# Designing a minibinder against a DNA methyltransferase

This site poses a problem of mixed chemistry: exposed strand edges need hydrogen-bond partners, hydrophobic side chains need cover, and both acidic and basic residues lie nearby. The target is a SAM-dependent DNA methyltransferase from Hyphomicrobiales, possibly a single domain of it, and the binder has 64 residues. All structures and binding effects here are computed, not measured in a laboratory.

Target sequence: MSIQIIEREPTAAPRKSGIGAAMAGGKRGDGTTRPRQKDDWYPTPAEVTQALLGVLDVDGPVWEPCCGDGSLAEVIANAGHEVVGTDLVDRGYGMGHGKDFDVTRAKRLLAPNVITNPPFNIAAEIIEHLMGLNPDMMALLLKSTYWHAAERTPLFNRYPPSRIISLTWRVDFLNLKRPTMEVSWFVWEKDHKGPTTYELVGRPGGPKRRRGRPKGY

Starting binder: MIIDIRISPVDPEEVAEELDEVMREYREKYGKPAVFRFSAEDEEGYEAIEEVVDEVWKMIKKRR

A model of the two together, with the target as the first chain:
């Protein structure tokens, strides 16, 4: 048998991991340094990925190189796309027993399309490396202010995105009923000509159930 | 659905045929693609993932 399927007990994605201990991307104020925060990920709420797919046509299979529990990738698969996932490091939450696939060392794209919510501290390295492999399309979920930094000017001049798609709501990554972060999809498209465009996308399903809170809980 | 996969670093074309069959089986069973999440224990395993997945996409593209 050339393929080993690793069977696991089904588990719900942890929606409130860390016991409300961390603000997404925020270092905060607890004096305590949490080393895992530097490599920590949080599941991407499905509506964030759904919003992207509502305004972006994806042709061909997708690679999610920072897939964590697979929540982002699963939305893409539910939309009918073939998806392969890898993760950056051994995170120890029971998914695998070897080392994860390090996207910054990949010699080839595992799919022509890349969609992911990367750890922000390595996002620049991911952009540099993967754009060197010439993807058909790459979409990264980043803080809306990510490119508002002088030290990143050379990176964005070298690899200008084709589109910046800002979400018009603040995303609740921790599922704690309070939005924690303003984010945008940064998109690179191989055949794009001209300047970066800027656009907005609203929360799927229209106006909400409650201000700042997804309906349904 | 998330399916965790480990690949033996052997003939990439043979492994790709097997993976393609597994992917089709899960798609048929659930009516939509599953997410196949790969891991490896060493550099040889990483290279095998790259080769096998590339071959699988070629097989899928030929069927269209």
């Amino acid at each position: 048998m050339s393929i080993q399927i690793i069977e696991r007990e089904p588990t719900a994605a942890p929606r409130k991991s860390g016991i409300g201990a961390a603000m997404a991307g925020g270092k905060r104020g607890d004096g305590t340094t949490r080393p895992r925060q530097k490599d920590d990920w949080y599941p991407t709420p499905a509506e964030v990925t759904q919003a992207l797919l509502g305004v972006l046509d994806v042709d061909g299979p997708v690679w999610e190189p920072c897939c964590g529990d697979g929540s982002l990738a699963e939305v893409i698969a539910n939309a009918g796309h073939e998806v392969v996932g890898t993760d950056l490091v051994d995170r120890g939450y029971g998914m695998g027993h070897g080392k994860d696939f390090d996207v910054t060392r990949a010699k080839r794209l595992l799919a022509p399309n890349v969609i992911t919510n990367p750890p922000f501290n390595i996002a620049a390295e991911i952009i540099e490396h993967l754009m060197g492999l010439n993807p058909d399309m790459m979409a990264l979920l980043l803080k809306s202010t990510y490119w508002h930094a002088a030290e990143r000017t050379p990176l964005f001049n070298r690899y200008p995105p084709s589109r910046i798609i800002s979400l018009t709501w603040r995303v609740d990554f921790l599922n704690l009923k309070r939005p924690t972060m303003e984010v945008s999809w940064f998109v690179w498209e191989k055949d794009h000509k001209g300047p970066t465009t800027y656009e907005l996308v609203g929360r799927p399903g229209g106006p909400k159930r409650r201000r700042g809170r997804p309906k349904g809980y | 659905m998330i399916i965790d996969i480990r690949i033996s670093p052997v003939d990439p074309e043979e492994v790709a045929e097997e993976l393609d069959e597994v992917m089709r089986e899960y798609r048929e069973k659930y009516g939509k693609p599953a997410v196949f999440r790969f891991s490896a224990e060493d550099e040889e395993g990483y290279e095998a993932i790259e080769e096998v997945v590339d071959e699988v996409w070629k097989m899928i593209k030929k069927r269209r």

Initially, the binder's first strand pairs with target S2, Q4 and I6, its second strand pairs with target V83 and G85, and its second helix lies against target F101 and K107 to L110. Each round mutates the parent sequence, meaning the best design so far.

## Round 1: R6->T, S39->E, E51->W, V53->D

This variant's predicted binding is far weaker than that of the parent sequence. No reliable pose emerges. V53->D puts a charge where valine meets target L110, a plausible cost, though any of the mutations could contribute.

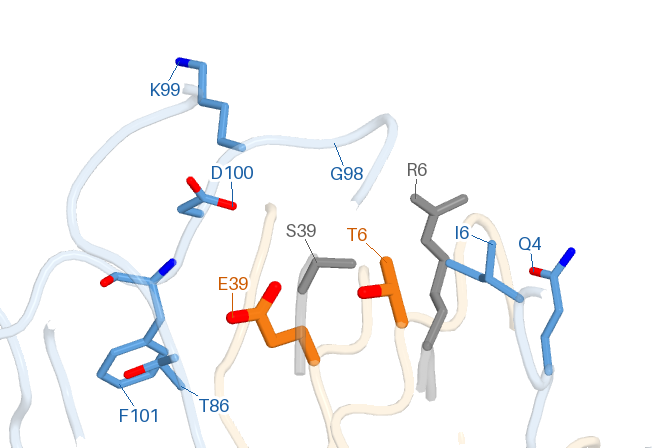
R6->T and S39->E laid onto the parent pose near target Q4, I6 and K99, with old side chains gray, new ones orange and target residues blue. Dashes in these pictures mark polar contacts in a single prediction; the text counts only contacts that most of the models share.

## Round 2: R6->E, E18->K, F36->L, Y46->R

For this variant, predicted affinity falls relative to the parent sequence. Binder E6 gains a salt bridge to target K99 but loses backbone pairing with target Q4. Binder K18 leaves target I3, and binder R46 gives up tyrosine's packing against target F101.

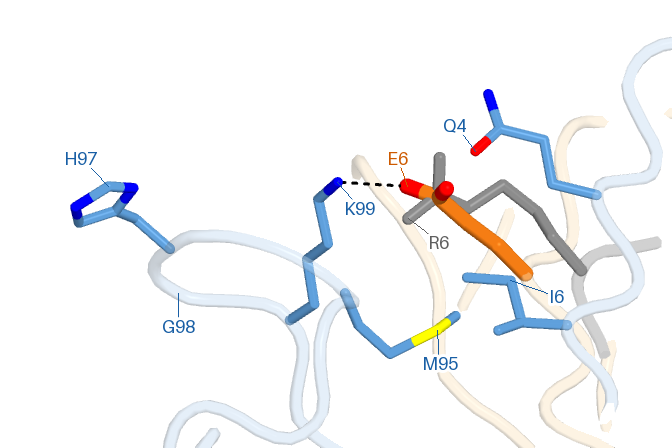
R6->E near target Q4, M95 and K99.

## Round 3: R6->K, R37->L

Together, R6->K and R37->L push predicted binding downward. Lysine keeps the backbone pairing but loses contact with target I6. Leucine removes a like-charge approach to target R8, yet sacrifices a hydrogen bond to the target G68 backbone, which may matter more.

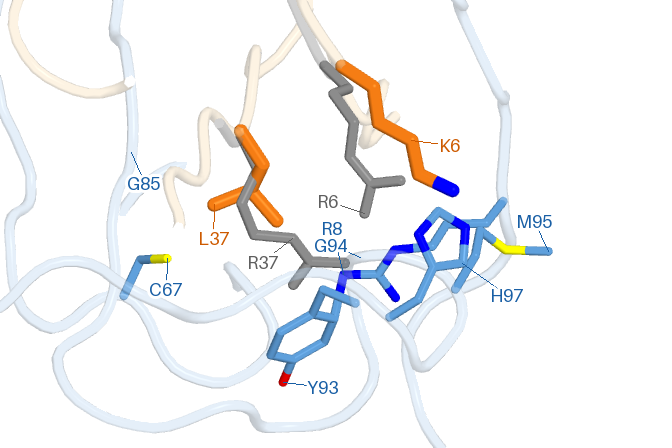
R37->L and R6->K near target R8, C67 and G85.

## Round 4: D4->E, E18->P, R37->L, E50->K

Modelled binding is much weaker than for the parent sequence, with no dependable pose. Proline may distort the first helix, while lysine at binder position 50 may be repelled by target K107 and R108.

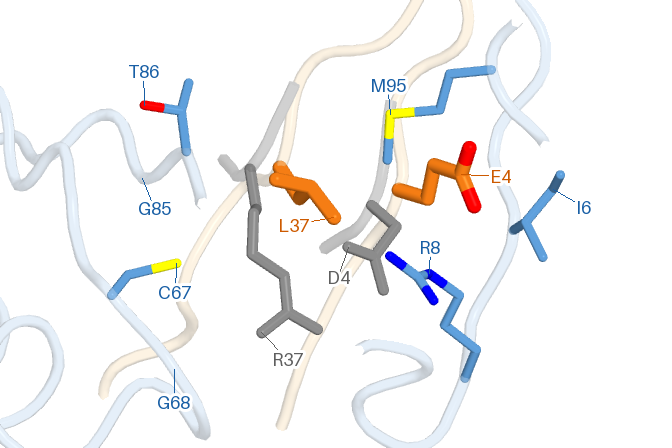
R37->L and D4->E near target I6, R8 and C67.

## Round 5: E18->R, R37->K

With E18->R and R37->K, expected affinity falls sharply. Binder R18 loses target I3. Binder K37 forms a salt bridge with target D100 but no longer bonds to target G68, suggesting that charge alone does not reproduce arginine's role.

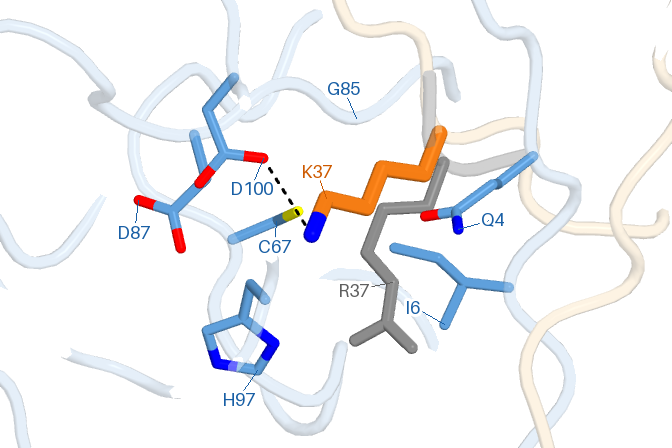
R37->K near target Q4, C67 and D100.

## Round 6: R6->E, P9->S, Y46->Q, E50->D

These mutations drive predicted binding far downward. Binder Q46 still touches target F101, but the shorter D50 misses target L110, as does binder I49 now. Poorer cover of that leucine may contribute.

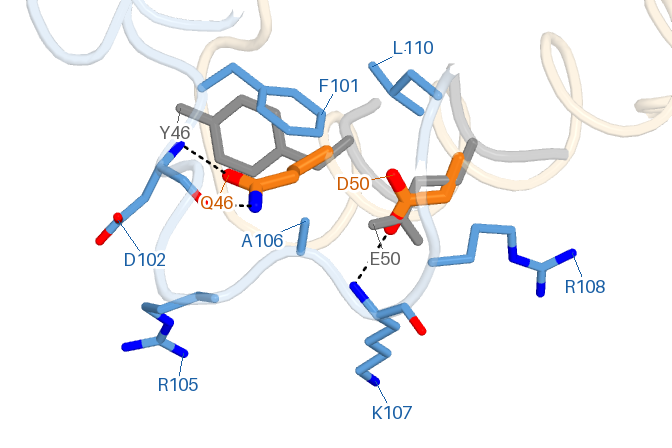
E50->D and Y46->Q near target F101, R108 and L110.

## Round 7: R6->E, R37->V

This pair's computed binding is far weaker than that of the parent sequence. Binder E6 loses its pairing with target Q4. Valine packs against target C67 and G85 but has no side-chain donor for target G68.

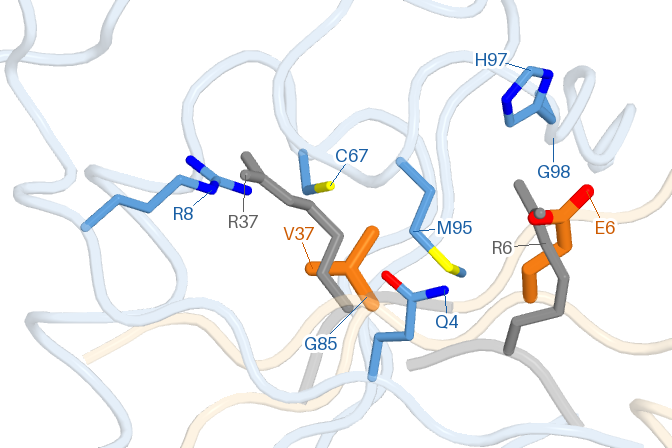
R37->V and R6->E near target Q4, C67 and G85.

## Round 8: P33->A, E51->K

For P33->A with E51->K, predicted affinity drops steeply. Alanine keeps proline's partners, and binder position 51 only grazes target R108 either way. Binder K32 and Y46 lose hydrogen bonds to the target, but contacts at the mutated positions do not explain the drop.

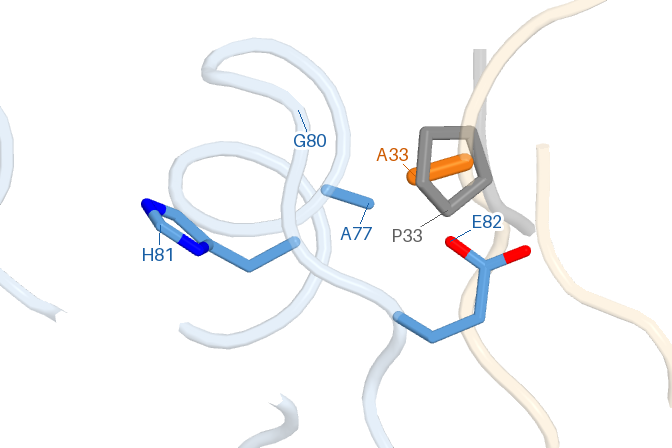
P33->A near target A77, G80, H81 and E82.

## Round 9: D4->W, R6->S, R37->I, W57->V

This combination sends modelled binding sharply downward, leaving no trustworthy pose. Tryptophan cannot replace the salt bridge from binder D4 to target R8, and valine is probably too small to span target P61, E82 and V84 as binder W57 does.

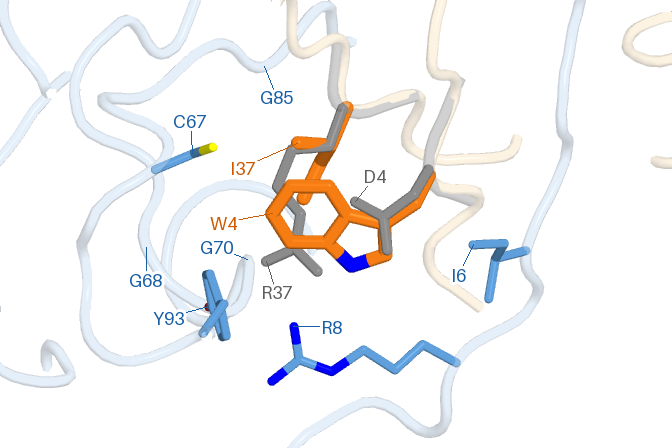
D4->W and R37->I near target I6, R8 and C67.

## Round 10: L19->Y, P33->L, E50->Q, D54->N

Binding is predicted to be much weaker than for the parent sequence, and the pose is uncertain. Two binder acids facing target R108 become neutral, including its salt-bridge partner D54. Larger side chains at binder positions 19 and 33 may also fit poorly.

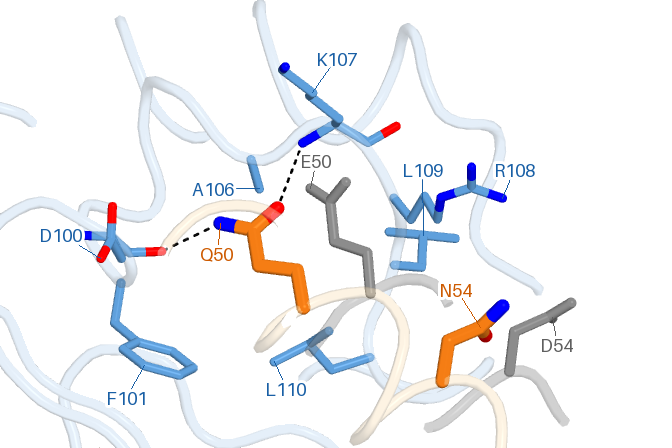
E50->Q and D54->N near target K107, R108 and L110.

## Round 11: E18->R, K32->Y, F36->L, E41->P

For this variant, expected affinity falls. Binder Y32 still touches target N78 but loses lysine's hydrogen bond, and binder R18 gives up target I3. Binder L36 preserves the strand pairing, which uses backbone atoms.

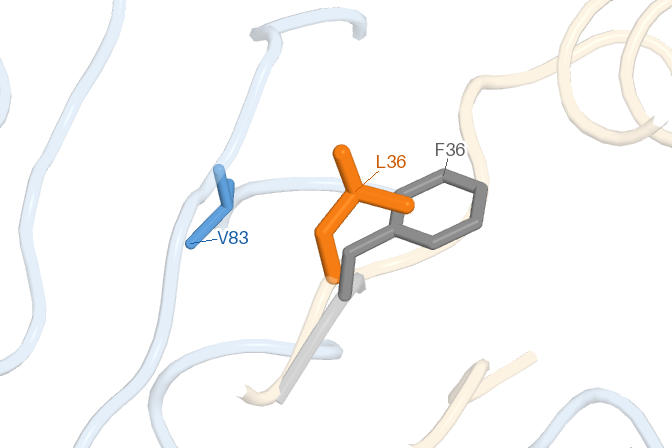
F36->L beside target V83.

## Round 12: E18->D, F38->N, E50->Y, E51->K

These changes push predicted binding far downward, and no convincing pose results. Asparagine is a poor substitute for binder F38 against hydrophobic target V84, and the second helix becomes less negative beside target R108. Either could contribute.

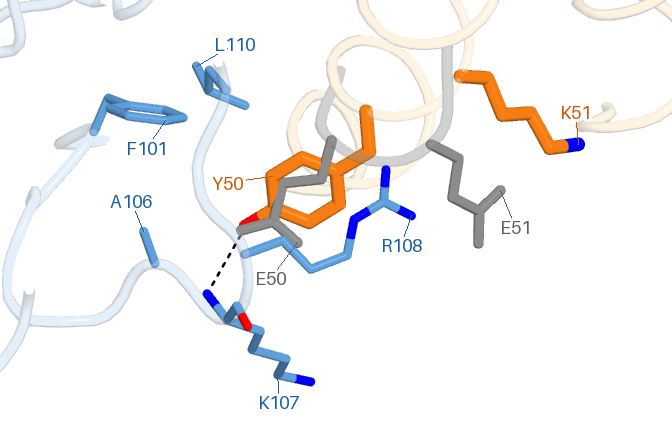
E50->Y and E51->K near target K107, R108 and L110.

## Round 13: F36->L, A40->P, Y46->F, E50->P

This variant's predicted binding is stronger than that of the parent sequence. Binder P40 trades a backbone hydrogen bond for packing against target K99, D100 and F101. Binder F46 loses its bond to target D100 but touches target F101 and R105. Binder P50 and I49 also reach target F101, and P50 hydrogen-bonds through its backbone to target R108.

A fuller nonpolar enclosure of target F101 may explain the gain, although no mutation is isolated. All four carry forward into the new parent sequence.

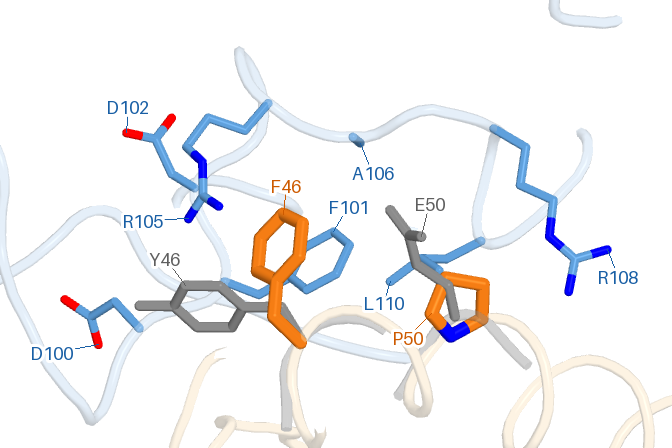
E50->P and Y46->F near target F101, R105 and R108.

## Round 14: R6->E, P50->E

With R6->E and P50->E, computed affinity falls steeply. The pose shifts, and binder positions 49 and 50 both lose target F101. This fits a packing role for proline, but R6->E confounds the comparison, even though binder position 6 makes only glancing contacts before and after.

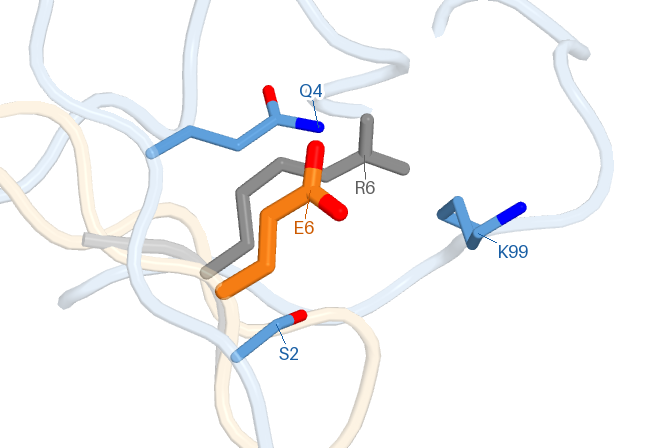
R6->E near target S2, Q4 and K99.

## Round 15: S8->G, E41->M

Together, S8->G and E41->M push predicted binding upward. Flexible glycine pairs its backbone with target S2, which serine only brushes in the parent sequence. Methionine replaces a glutamate that scarcely meets the target and packs against target S2, I3 and Q4.

A firmer hold on the target's N-terminus apparently outweighs lost polar contacts to target N78 and E82. Both mutations join the parent sequence.

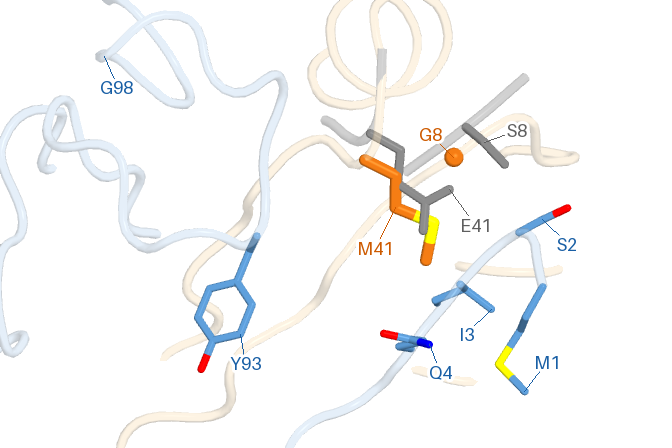
E41->M and S8->G near target S2, I3 and Q4.

## Round 16: I2->K, I5->V, F46->L, P50->S

Modelled binding is far weaker than that of the parent sequence. Binder K2 trades packing for a hydrogen bond to the target D69 backbone. The smaller side chains cover less: binder V5 only grazes target I3 and I5, binder L46 loses target M95 and R105, and binder S50 loses target L110.

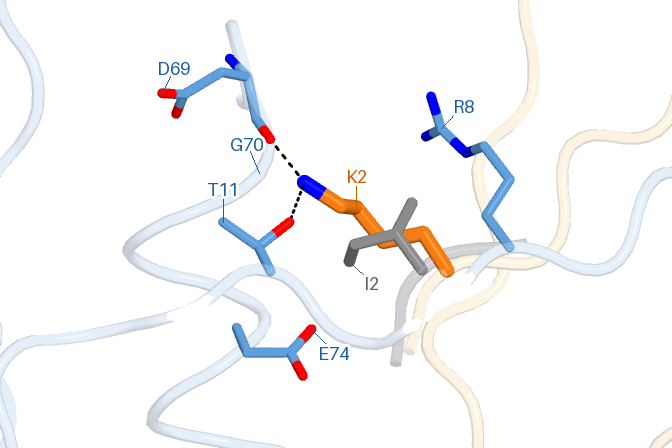
I2->K near target D69, G70 and E74.

## What this target wants from a binder

The best design is the round 15 variant, carrying S8->G, F36->L, A40->P, E41->M, Y46->F and E50->P. Its modelled interface is confident, and its predicted binding is far stronger than the starting binder's.

Final binder: MIIDIRIGPVDPEEVAEELDEVMREYREKYGKPAVLRFSPMDEEGFEAIPEVVDEVWKMIKKRR

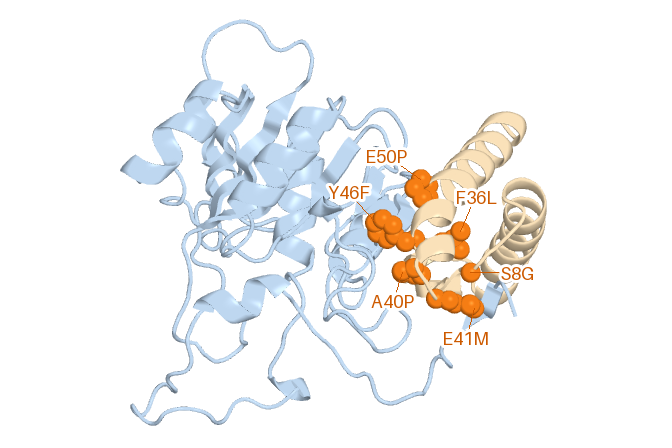
The final complex, with the target pale blue, the binder pale orange and side chains that differ from the start as orange spheres.

Because mutations always come in groups, preferences at single positions remain inferences. The predictions favor backbone pairing from binder positions 4, 6 and 8 to the target's N-terminal segment, and from 36 and 38 to target G85.

They also favor nonpolar cover. Binder I5 and M41 meet target I3, while binder F38 and W57 meet target V84. Binder P40, F46 and I49 surround target F101, and binder P50 and V53 cover target L110.

Among charged residues, the predictions favor binder acids at 4, 47 and 54, facing target R8, K107 and R108 respectively. Arginine stays at binder positions 6 and 37, since every variant replacing either is predicted to bind more weakly.

They disfavor shrinking the hydrophobic side chains, making them polar, or adding positive charge opposite target R108. A new salt bridge does not ensure a predicted gain when packing or hydrogen bonds are lost alongside it.